# Fitting an antibody to an acyl carrier protein

The surface our antibody Fv covers is mostly helical, a strip of greasy side chains interrupted by an arginine and edged with amides and acids. It belongs to an acyl carrier protein from Paenibacillus.

Target: MELSKENIKQLISNVIEVTGEEGADTPLVIGDDVPLDTLGLDSMSFIRLILAIEQAFGIEFADEALMMENFETVNKIVEHVAKVTMVQPSP

Starting design: VH: QVQLQESGPGLVEPSGTLSLTCAVSGGSINDEYLWTWVRQTPGTGLEWIGEISASGSTKYNPSLKSRVTISVDKSKNQFSLKLSSVIAADTAAYYCARLEIRKLWLDYWGQGTLVTVSS VL: DIQMTQSPSSLSASVGDRVSITCRASQNIFGLLNWYQQKPGKAPKLLINAKYSRASGVPSRVSGSGSGTDFTLTISSLQSEDFATYYCQQILSLPSTFGQGTKVEIK

This is the structural model for those sequences.
């Protein structure tokens, strides 16, 4: 998968399950610096998000790096993925 | 070698409660894994019911959420399934399984137990 | 929910044949798919992640491929122990969902 904010947001929206009430007319909007726990990320969905990222990018985070604060926002996730892959993220 | 084994009544009356226990041996219920229930019918195939962490946090299939409870007893090294208000469509083979968190795959399964909902 | 559709529902093959089973997701699942094998009267057995991780003991003749919405399990030279039913599972979103299965029968 190409590393970009849009691809990271796509993974988040699939893992959190949170959409607008009617869903179809109000897609989940994820700001780059919005804390993901305010959007419904909890400890079990965090696990799913981490593994979805690892599988999608073909990477493995070190166990000591698996802290919710390290994955608090889209920007933090992009930074951690870029660091592990040695790849510059797309704007 | 980890082994999972389902147990519980094989026959449940309509509107009653299906109750199953999964005993884990050769390993411990711990935070490296999620503990999962899946059911199977010839008509609907495999259906994920839900999962529980060692600390007791749960996620359920929305189609069953109002009727399903999964619980864990670490002292007995067991986890359980309750499905209330059962109907004929709940007749299935029920499997417990272990989800390896680092890979999101069900690496060990119980042998399964058939539960029939019939009056 | 993400729907998983397998093709074919069944196939007949002989030992030594190459077989391919396809799985289609109703939306992009970013390669987050597992394959399982099930023999009659047994629980499903983990085979492979579509991102190329075979489970322990799975022979190299079994392989997965695909991306986006379309995934393929291939058995390059069918052996007698490969006659079973195969299921795909998407792991991107809860509820996790399975394909309806593909039965591989002896011809």
């Amino acid at each position: 998968m190409e590393l970009s904010k849009e691809n990271i947001k796509q993974l988040i929206s699939n893992v959190i399950e949170v959409t607008g009430e009617e869903g179809a007319d109000t897609p989940l909007v994820i700001g780059d610096d919005v804390p993901l726990d305010t959007l419904g990320l909890d400890s079990m969905s965090f696990i799913r998000l981490i593994l979805a990222i690892e599988q999608a990018f073909g990477i493995e985070f070190a166990d000591e790096a698996l802290m919710m604060e390290n994955f608090e926002t889209v920007n933090k996730i992009v930074e951690h993925v870029a660091k592990v892959t040695m790849v510059q993220p797309s704007p | 070698q980890v082994q999972l084994q389902e147990s519980g009544p094989g026959l449940v009356e309509p509107s009653g409660t299906l109750s199953l226990t999964c005993a884990v041996s050769g390993g411990s219920i711990n935070d490296e894994y999620l503990w999962t229930w899946v059911r199977q019918t010839p008509g609907t195939g495999l259906e994920w019911i839900g999962e529980i962490s060692a600390s007791g946090s749960t996620k359920y299939n929305p189609s069953l959420k109002s009727r399903v409870t999964i619980s864990v007893d670490k002292s007995k090294n067991q986890f359980s399934l309750k499905l209330s208000s059962v109907i004929a469509a709940d007749t299935a083979a029920y499997y417990c399984a272990r989800l390896e968190i680092r890979k999101l795959w069900l690496d060990y399964w119980g042998q399964g137990t058939l539960v029939t909902v019939s009056s | 929910d993400i729907q998983m559709t397998q093709s074919p529902s069944s196939l007949s093959a002989s030992v030594g044949d190459r077989v391919s089973i396809t799985c289609r997701a109703s939306q992009n699942i970013f390669g987050l798919l597992n394959w399982y094998q099930q023999k009659p009267g047994k629980a499903p057995k983990l085979l492979i992640n579509a991102k190329y991780s075979r489970a322990s003991g799975v022979p190299s003749r079994v392989s997965g491929s695909g991306s986006g919405t379309d995934f393929t399990l291939t058995i390059s030279s069918l052996q007698s122990e490969d006659f079973a039913t195969y299921y795909c599972q998407q792991i991107l979103s809860l509820p996790s969902t399975f394909g309806q299965g593909t039965k591989v029968e002896i011809k």

All structures and binding verdicts here are computed, with no experiment behind them. H: and L: mark the binder's heavy and light chains, each numbered sequentially, and residues without a prefix are the target's. Each mutant is built on, and compared with, the best design so far.

## The Met1 rim and the acidic edge

Problem: H:Lys103 grazes Leu51, and L:Phe30 lies against Met1, Gln10 and Leu11. Are H:lysine 103 to threonine and L:phenylalanine 30 to tryptophan likely to make the binder stickier?

Solution: No, binding is predicted to be unchanged, so we keep the starting design. Threonine still grazes Leu51, and tryptophan retains Met1 and Leu11. This rim seems to accept a larger ring without rewarding it.

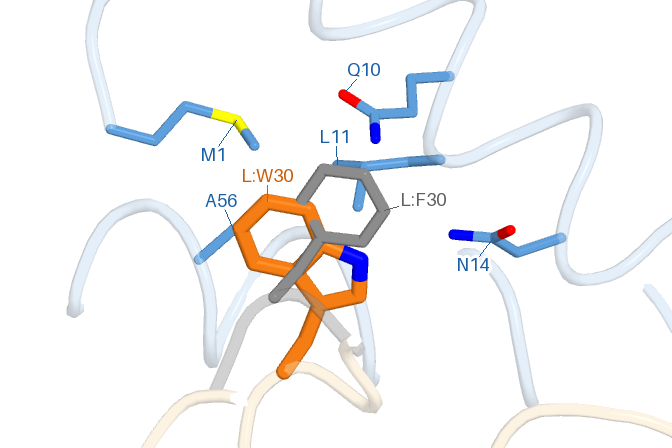
L:phenylalanine 30 to tryptophan near Met1, Gln10 and Leu11, with the old side chain gray, the new one orange and target residues blue. Each close-up shows one of several predicted models, with close polar atoms joined by dashes; the description keeps to bonds found in a majority of the models.

Problem: H:Arg102 forms salt bridges with Glu54 and Asp63 and hydrogen-bonds to the Phe61 backbone, while L:Leu32 rests on Ala52 and Gln55. Is H:arginine 102 to tryptophan, with L:leucine 32 to isoleucine, an upgrade?

Solution: No, more of a predicted sidegrade. Tryptophan packs against Ile47, Ile50, Leu51 and Leu66, isoleucine keeps the old contacts, and L:Leu92 adds Val15, Arg48 and Ala52. Hydrophobic burial may make up for the lost charge pairs.

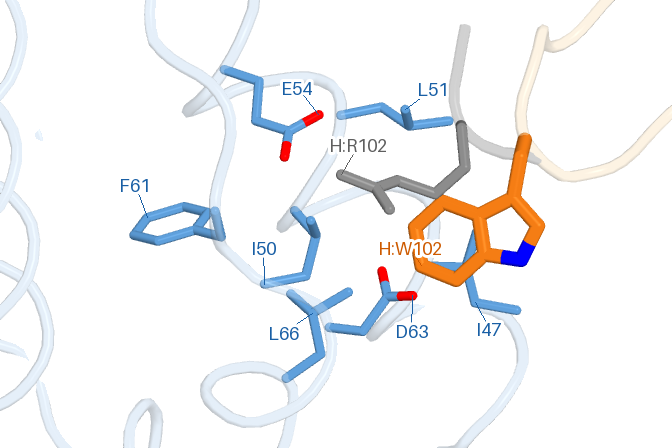
H:arginine 102 to tryptophan among Ile47, Ile50, Leu51, Glu54, Asp63 and Leu66.

Problem: H:Ser53 brushes Met44, L:Phe30 covers the Met1 rim, and L:Leu92 leans on Asn14. Would you expect H:serine 53 to glycine, L:phenylalanine 30 to tyrosine and L:leucine 92 to histidine to help engagement?

Solution: No, they should hinder it severely. No reliable binding pose emerges, so we have no contacts with which to assign blame.

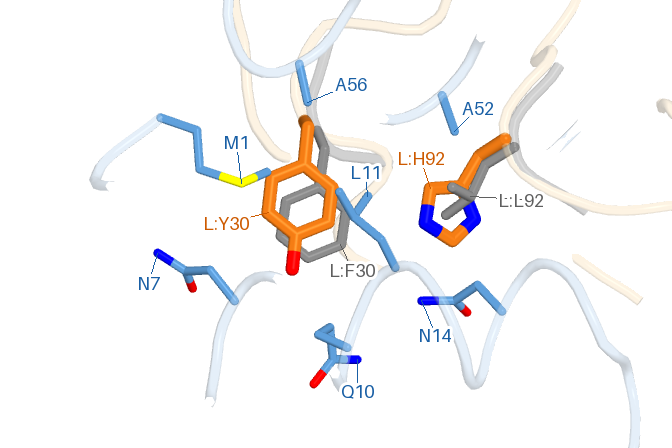
L:phenylalanine 30 to tyrosine and L:leucine 92 to histidine, laid onto the earlier pose near Leu11 and Asn14.

## The Met44 patch and the light-chain loops

Problem: H:Ser53 and H:Ser57 both skim Met44. Can you tell me whether H:serine 53 to aspartate with H:serine 57 to glycine gains or loses affinity?

Solution: Neither, as modelled. Both still skim Met44, and aspartate also brushes Ser43. Such glancing contacts probably contribute little.

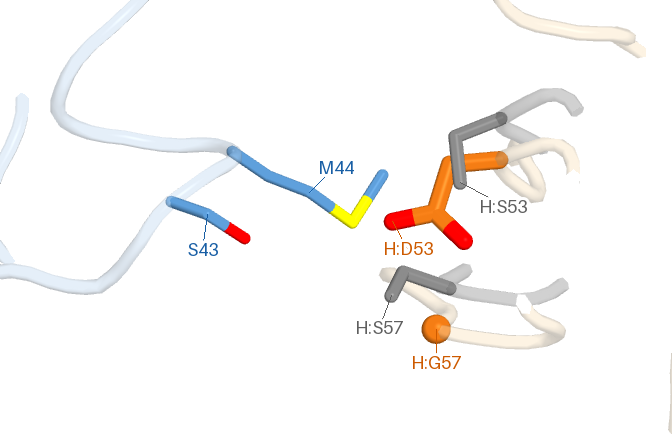
H:serine 53 to aspartate and H:serine 57 to glycine beside Ser43 and Met44.

Problem: H:Arg102 pairs with Glu54 and Asp63, L:Phe30 covers the Met1 rim, and L:Leu92 meets Asn14. What do H:arginine 102 to asparagine, L:phenylalanine 30 to leucine and L:leucine 92 to glutamate do to affinity?

Solution: They lower predicted affinity sharply, leaving no trustworthy pose. Asparagine offers neither arginine's charge nor tryptophan's bulk, but losing the ring at L:30 or putting a charge at L:92 could matter as much.

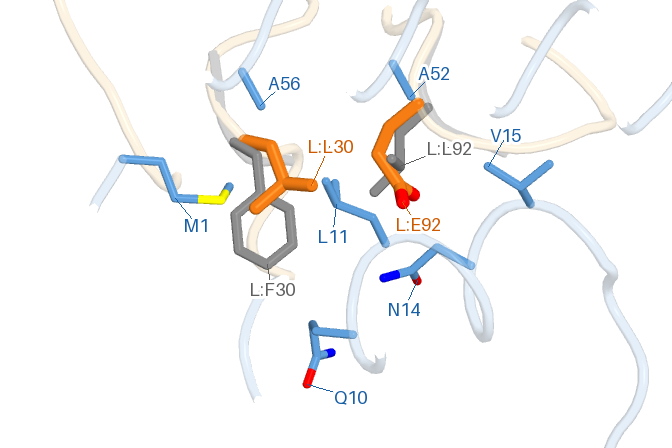
L:phenylalanine 30 to leucine and L:leucine 92 to glutamate, laid onto the earlier pose near Leu11, Asn14 and Val15.

Problem: H:Leu34 presses on Met44, and the L:Ile91 backbone hydrogen-bonds to Arg48. Is the mutant with H:leucine 34 to valine and L:isoleucine 91 to valine likely to be stickier?

Solution: No, predicted binding holds. H:Val34 still reaches Met44, while L:Val91 only grazes Arg48. Smaller hydrophobic residues seem adequate here.

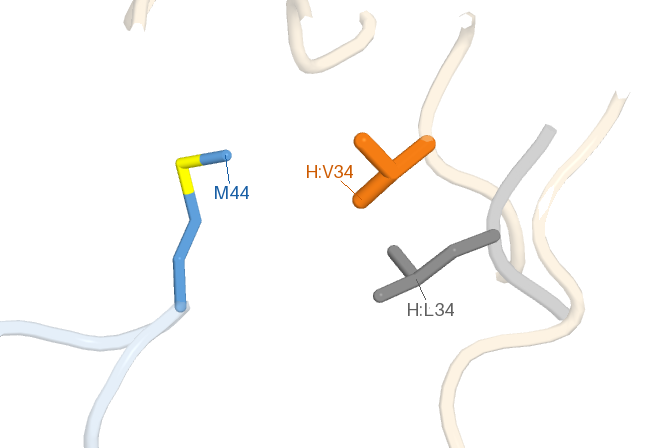
H:leucine 34 to valine beside Met44.

Problem: L:Asn49, in the framework, has no lasting target contact, and L:Leu94 lies against Arg48. Is L:asparagine 49 to tyrosine, with L:leucine 94 to arginine, an upgrade?

Solution: No, it is a large predicted downgrade, without a dependable pose. A positive charge beside Arg48 plausibly repels it, though the bulky tyrosine may also interfere.

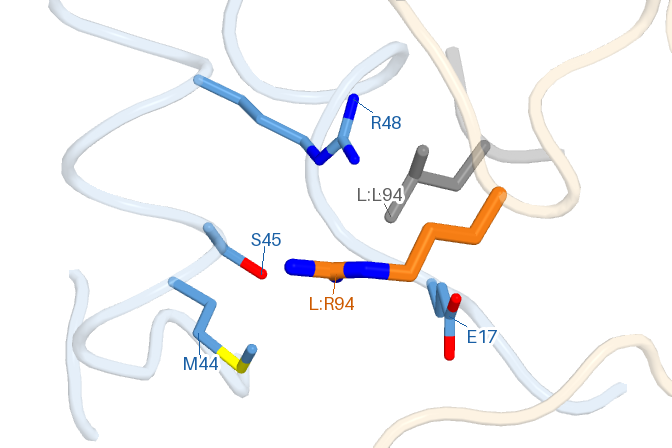
L:leucine 94 to arginine near Glu17, Met44 and Arg48.

Problem: H:Leu34 touches Met44, and L:Leu92 touches Asn14. Would you expect H:leucine 34 to proline and L:leucine 92 to glutamine to help?

Solution: No, they should hinder engagement badly. The binder sits differently, with proline on Ser43 and the glutamine's backbone bonded to Arg48. Proline may distort its loop, or losing L:Leu92 may unseat the light chain.

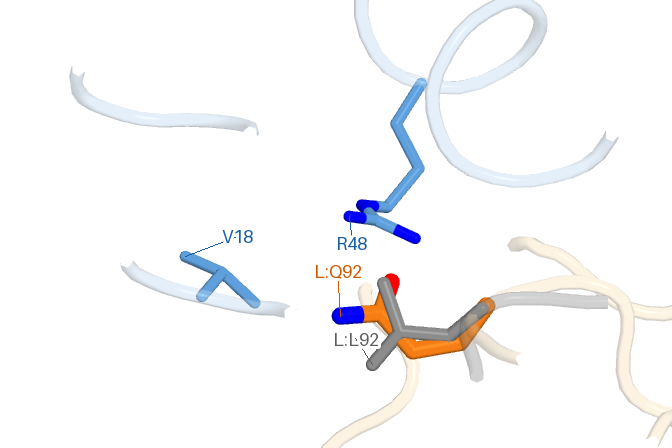
L:leucine 92 to glutamine near Val18 and Arg48, with the old binder laid onto the new pose.

Problem: H:Leu99 grazes Arg48, L:Lys51 rests on Gln55, and L:Leu92 on Asn14. Does the mutant with H:leucine 99 to glutamate, L:lysine 51 to tyrosine and L:leucine 92 to lysine gain or lose affinity?

Solution: It loses a great deal of predicted affinity, and no convincing pose remains. Again a polar residue replaces L:Leu92, but again other edits come with it.

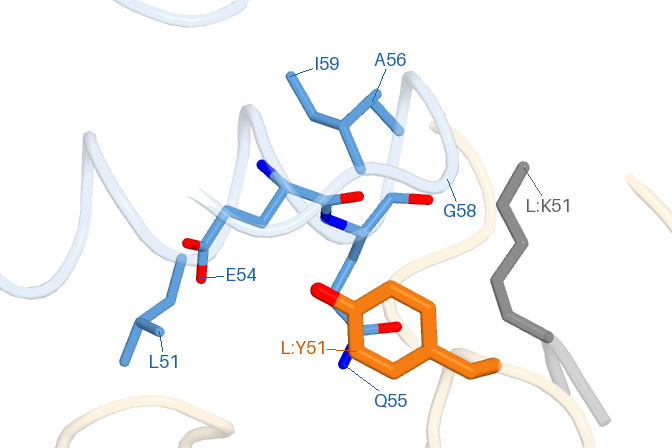
L:lysine 51 to tyrosine, laid onto the earlier pose near Glu54 and Gln55.

Problem: H:Glu51 touches Met44 and forms a salt bridge with Arg48, L:Phe30 covers the Met1 rim, and L:Asn49 has no steady partner. What do H:glutamate 51 to serine, L:phenylalanine 30 to histidine and L:asparagine 49 to serine do to affinity?

Solution: They lower it in the prediction. Neither serine holds the target. Histidine keeps Leu11 and hydrogen-bonds to Asn14, while L:Gln27 loses its own bond to Asn14. A new backbone bond from L:Leu92 to Arg48 apparently cannot offset the lost packing and salt bridge.

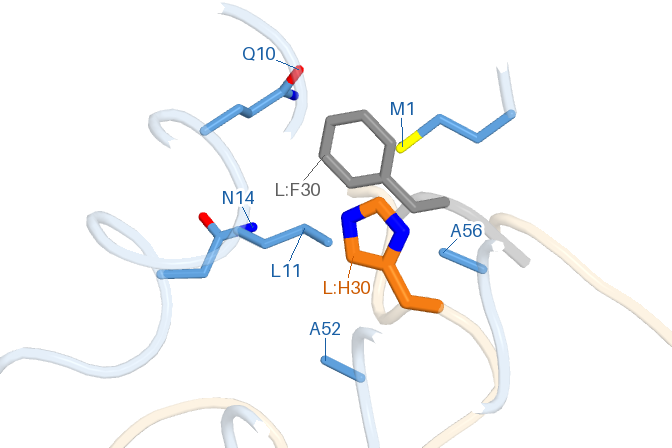
L:phenylalanine 30 to histidine near Met1, Leu11 and Asn14.

Problem: H:Leu34 sits on Met44, L:Phe30 on the Met1 rim, and L:Ser53 stands clear of the target. Are H:leucine 34 to phenylalanine, L:phenylalanine 30 to tyrosine and L:serine 53 to threonine likely to make the binder stickier?

Solution: Yes, it is predicted to be stickier, and this mutant becomes the best design so far. H:Phe34 packs on Met44, L:Tyr30 on Met1 and Leu11, and threonine stays clear. Aromatic rings often suit methionine, but these similar contacts do not single out a cause.

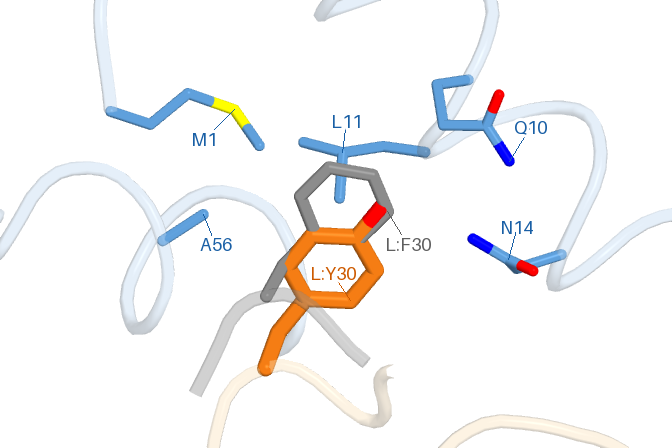
L:phenylalanine 30 to tyrosine near Met1, Gln10 and Leu11.

## The Glu54 and Asn14 flanks

Problem: L:Lys51 now forms a salt bridge with Glu54, and L:Leu92 still meets Asn14. Is L:lysine 51 to leucine, with L:leucine 92 to glutamine, an upgrade?

Solution: No, a steep predicted downgrade, with no credible pose. Either the lost salt bridge or the lost leucine packing could be responsible.

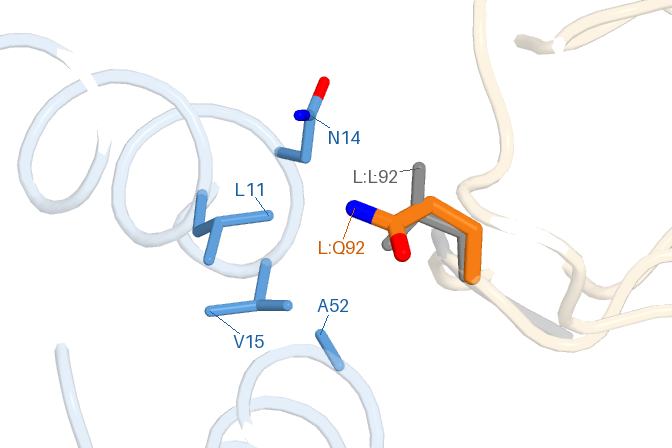
L:leucine 92 to glutamine, laid onto the earlier pose near Leu11, Asn14, Val15 and Ala52.

Problem: H:Ser53 skims Met44, L:Lys51 pairs with Glu54, and L:Ser93 hydrogen-bonds to the Asn14 backbone. Would you expect H:serine 53 to leucine, L:lysine 51 to alanine and L:serine 93 to lysine to help?

Solution: No, predicted engagement seems unaffected. Alanine loses contact and L:Lys93 merely brushes Asn14, but H:Leu53 packs on Met44, H:Phe34 adds Ile47 and L:Tyr30 adds Ala56. The salt bridge looks replaceable, which shifts suspicion for the previous mutant toward L:92.

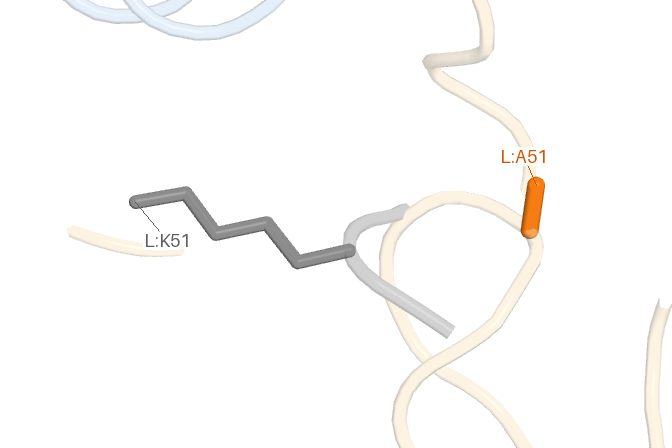
L:lysine 51 to alanine, with the old binder laid onto the new pose and no target residue close enough to draw.

## Arg48 and the heavy-chain loops

Problem: L:Ile29 has no steady target contact, and L:Ile91 now only grazes Arg48 and Leu51. Does L:isoleucine 29 to valine with L:isoleucine 91 to glutamate gain or lose affinity?

Solution: It gains predicted affinity, and both edits carry forward. Glutamate meets Arg48 with a salt bridge and a backbone hydrogen bond. L:Tyr30 adds Asn14 and L:Leu92 adds Val15, while contacts with Gln55 and the L:Ser93 bond to Asn14 are lost. Charge pairing is the likeliest reason, although valine may help indirectly.

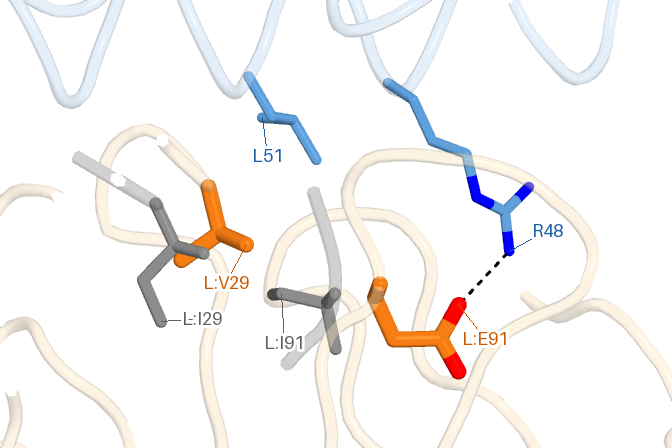
L:isoleucine 91 to glutamate and L:isoleucine 29 to valine, shown with Arg48 and Leu51.

Problem: H:Asp31 has no lasting partner on the target, and H:Ser53 skims Met44. What do H:aspartate 31 to serine and H:serine 53 to leucine do to affinity?

Solution: They lower modelled affinity. Leucine packs on Met44, but the light chain's newly gained packing on Asn14 and Val15 disappears as the L:Ser93 bond returns. This leucine was tolerated earlier, so the cause is unclear.

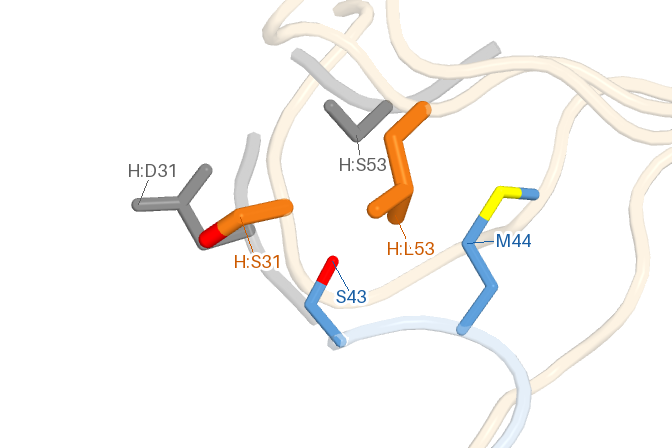
H:serine 53 to leucine and H:aspartate 31 to serine, shown with Ser43 and Met44.

Problem: H:Glu51 touches Met44 and pairs with Arg48, while H:Ser53 and H:Thr58 brush Met44. Are H:glutamate 51 to glutamine, H:serine 53 to glycine and H:threonine 58 to tryptophan likely to add stickiness?

Solution: No, predicted binding is about the same. Glutamine keeps Met44 and hydrogen-bonds to Arg48, the other two still brush Met44, and H:Arg102 lets go of Asp63. With L:Glu91 present, a neutral partner for Arg48 may suffice here.

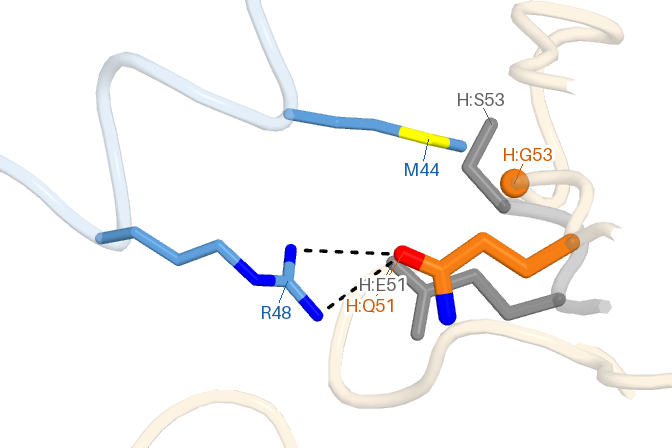
H:glutamate 51 to glutamine and H:serine 53 to glycine near Met44 and Arg48.

Problem: H:Glu51 pairs with Arg48 and H:Lys59 with Asp42, both touching Met44, while H:Arg102 pairs with Glu54 and Asp63. Do H:glutamate 51 to methionine, H:lysine 59 to valine and H:arginine 102 to glutamate make an upgrade?

Solution: No, a major predicted downgrade. Methionine keeps only Met44, valine loses contact, and H:Glu102 just grazes Leu51. All these salt bridges vanish, and the acidic edge probably repels the new glutamate.

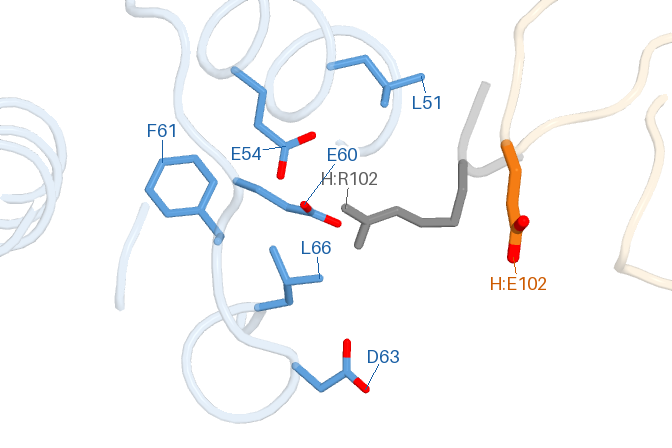
H:arginine 102 to glutamate near Leu51, Glu54 and Asp63.

## The whole interface

The best design overall carries H:Phe34, L:Val29, L:Tyr30, L:Thr53 and L:Glu91. It is predicted to bind better than the start, with moderate confidence in its interface.

Final design: VH: QVQLQESGPGLVEPSGTLSLTCAVSGGSINDEYFWTWVRQTPGTGLEWIGEISASGSTKYNPSLKSRVTISVDKSKNQFSLKLSSVIAADTAAYYCARLEIRKLWLDYWGQGTLVTVSS VL: DIQMTQSPSSLSASVGDRVSITCRASQNVYGLLNWYQQKPGKAPKLLINAKYTRASGVPSRVSGSGSGTDFTLTISSLQSEDFATYYCQQELSLPSTFGQGTKVEIK

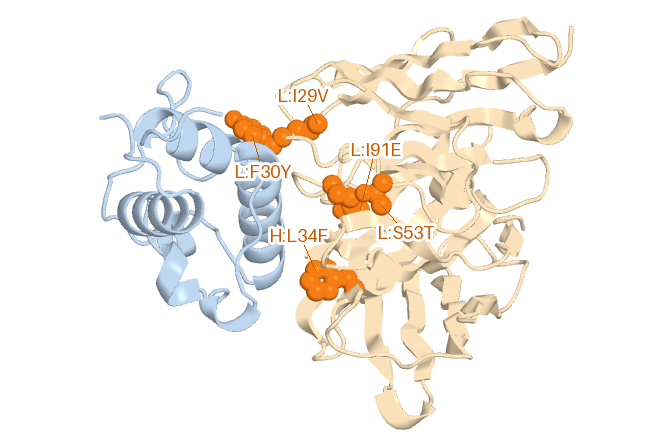
The final complex, with the target pale blue, the binder pale orange and side chains that differ from the start as orange spheres.

The predictions favor surrounding Arg48 with glutamate at L:91, glutamate or glutamine at H:51, and leucines at L:94 and H:104. They favor a hydrophobic residue at H:34 for Met44 and a large aromatic ring at L:30 for Met1 and Leu11. H:Lys59 complements Asp42, and H:102 can use either arginine for Glu54 and Asp63 or tryptophan for the neighboring greasy patch.

They also favor keeping L:Leu92 against Asn14 and Val15, since every mutant with a polar or charged replacement fares far worse, though none tests it alone. With the same caution about combined edits, avoid proline at H:34, a positive charge facing Arg48 and a negative charge facing Glu54 and Asp63.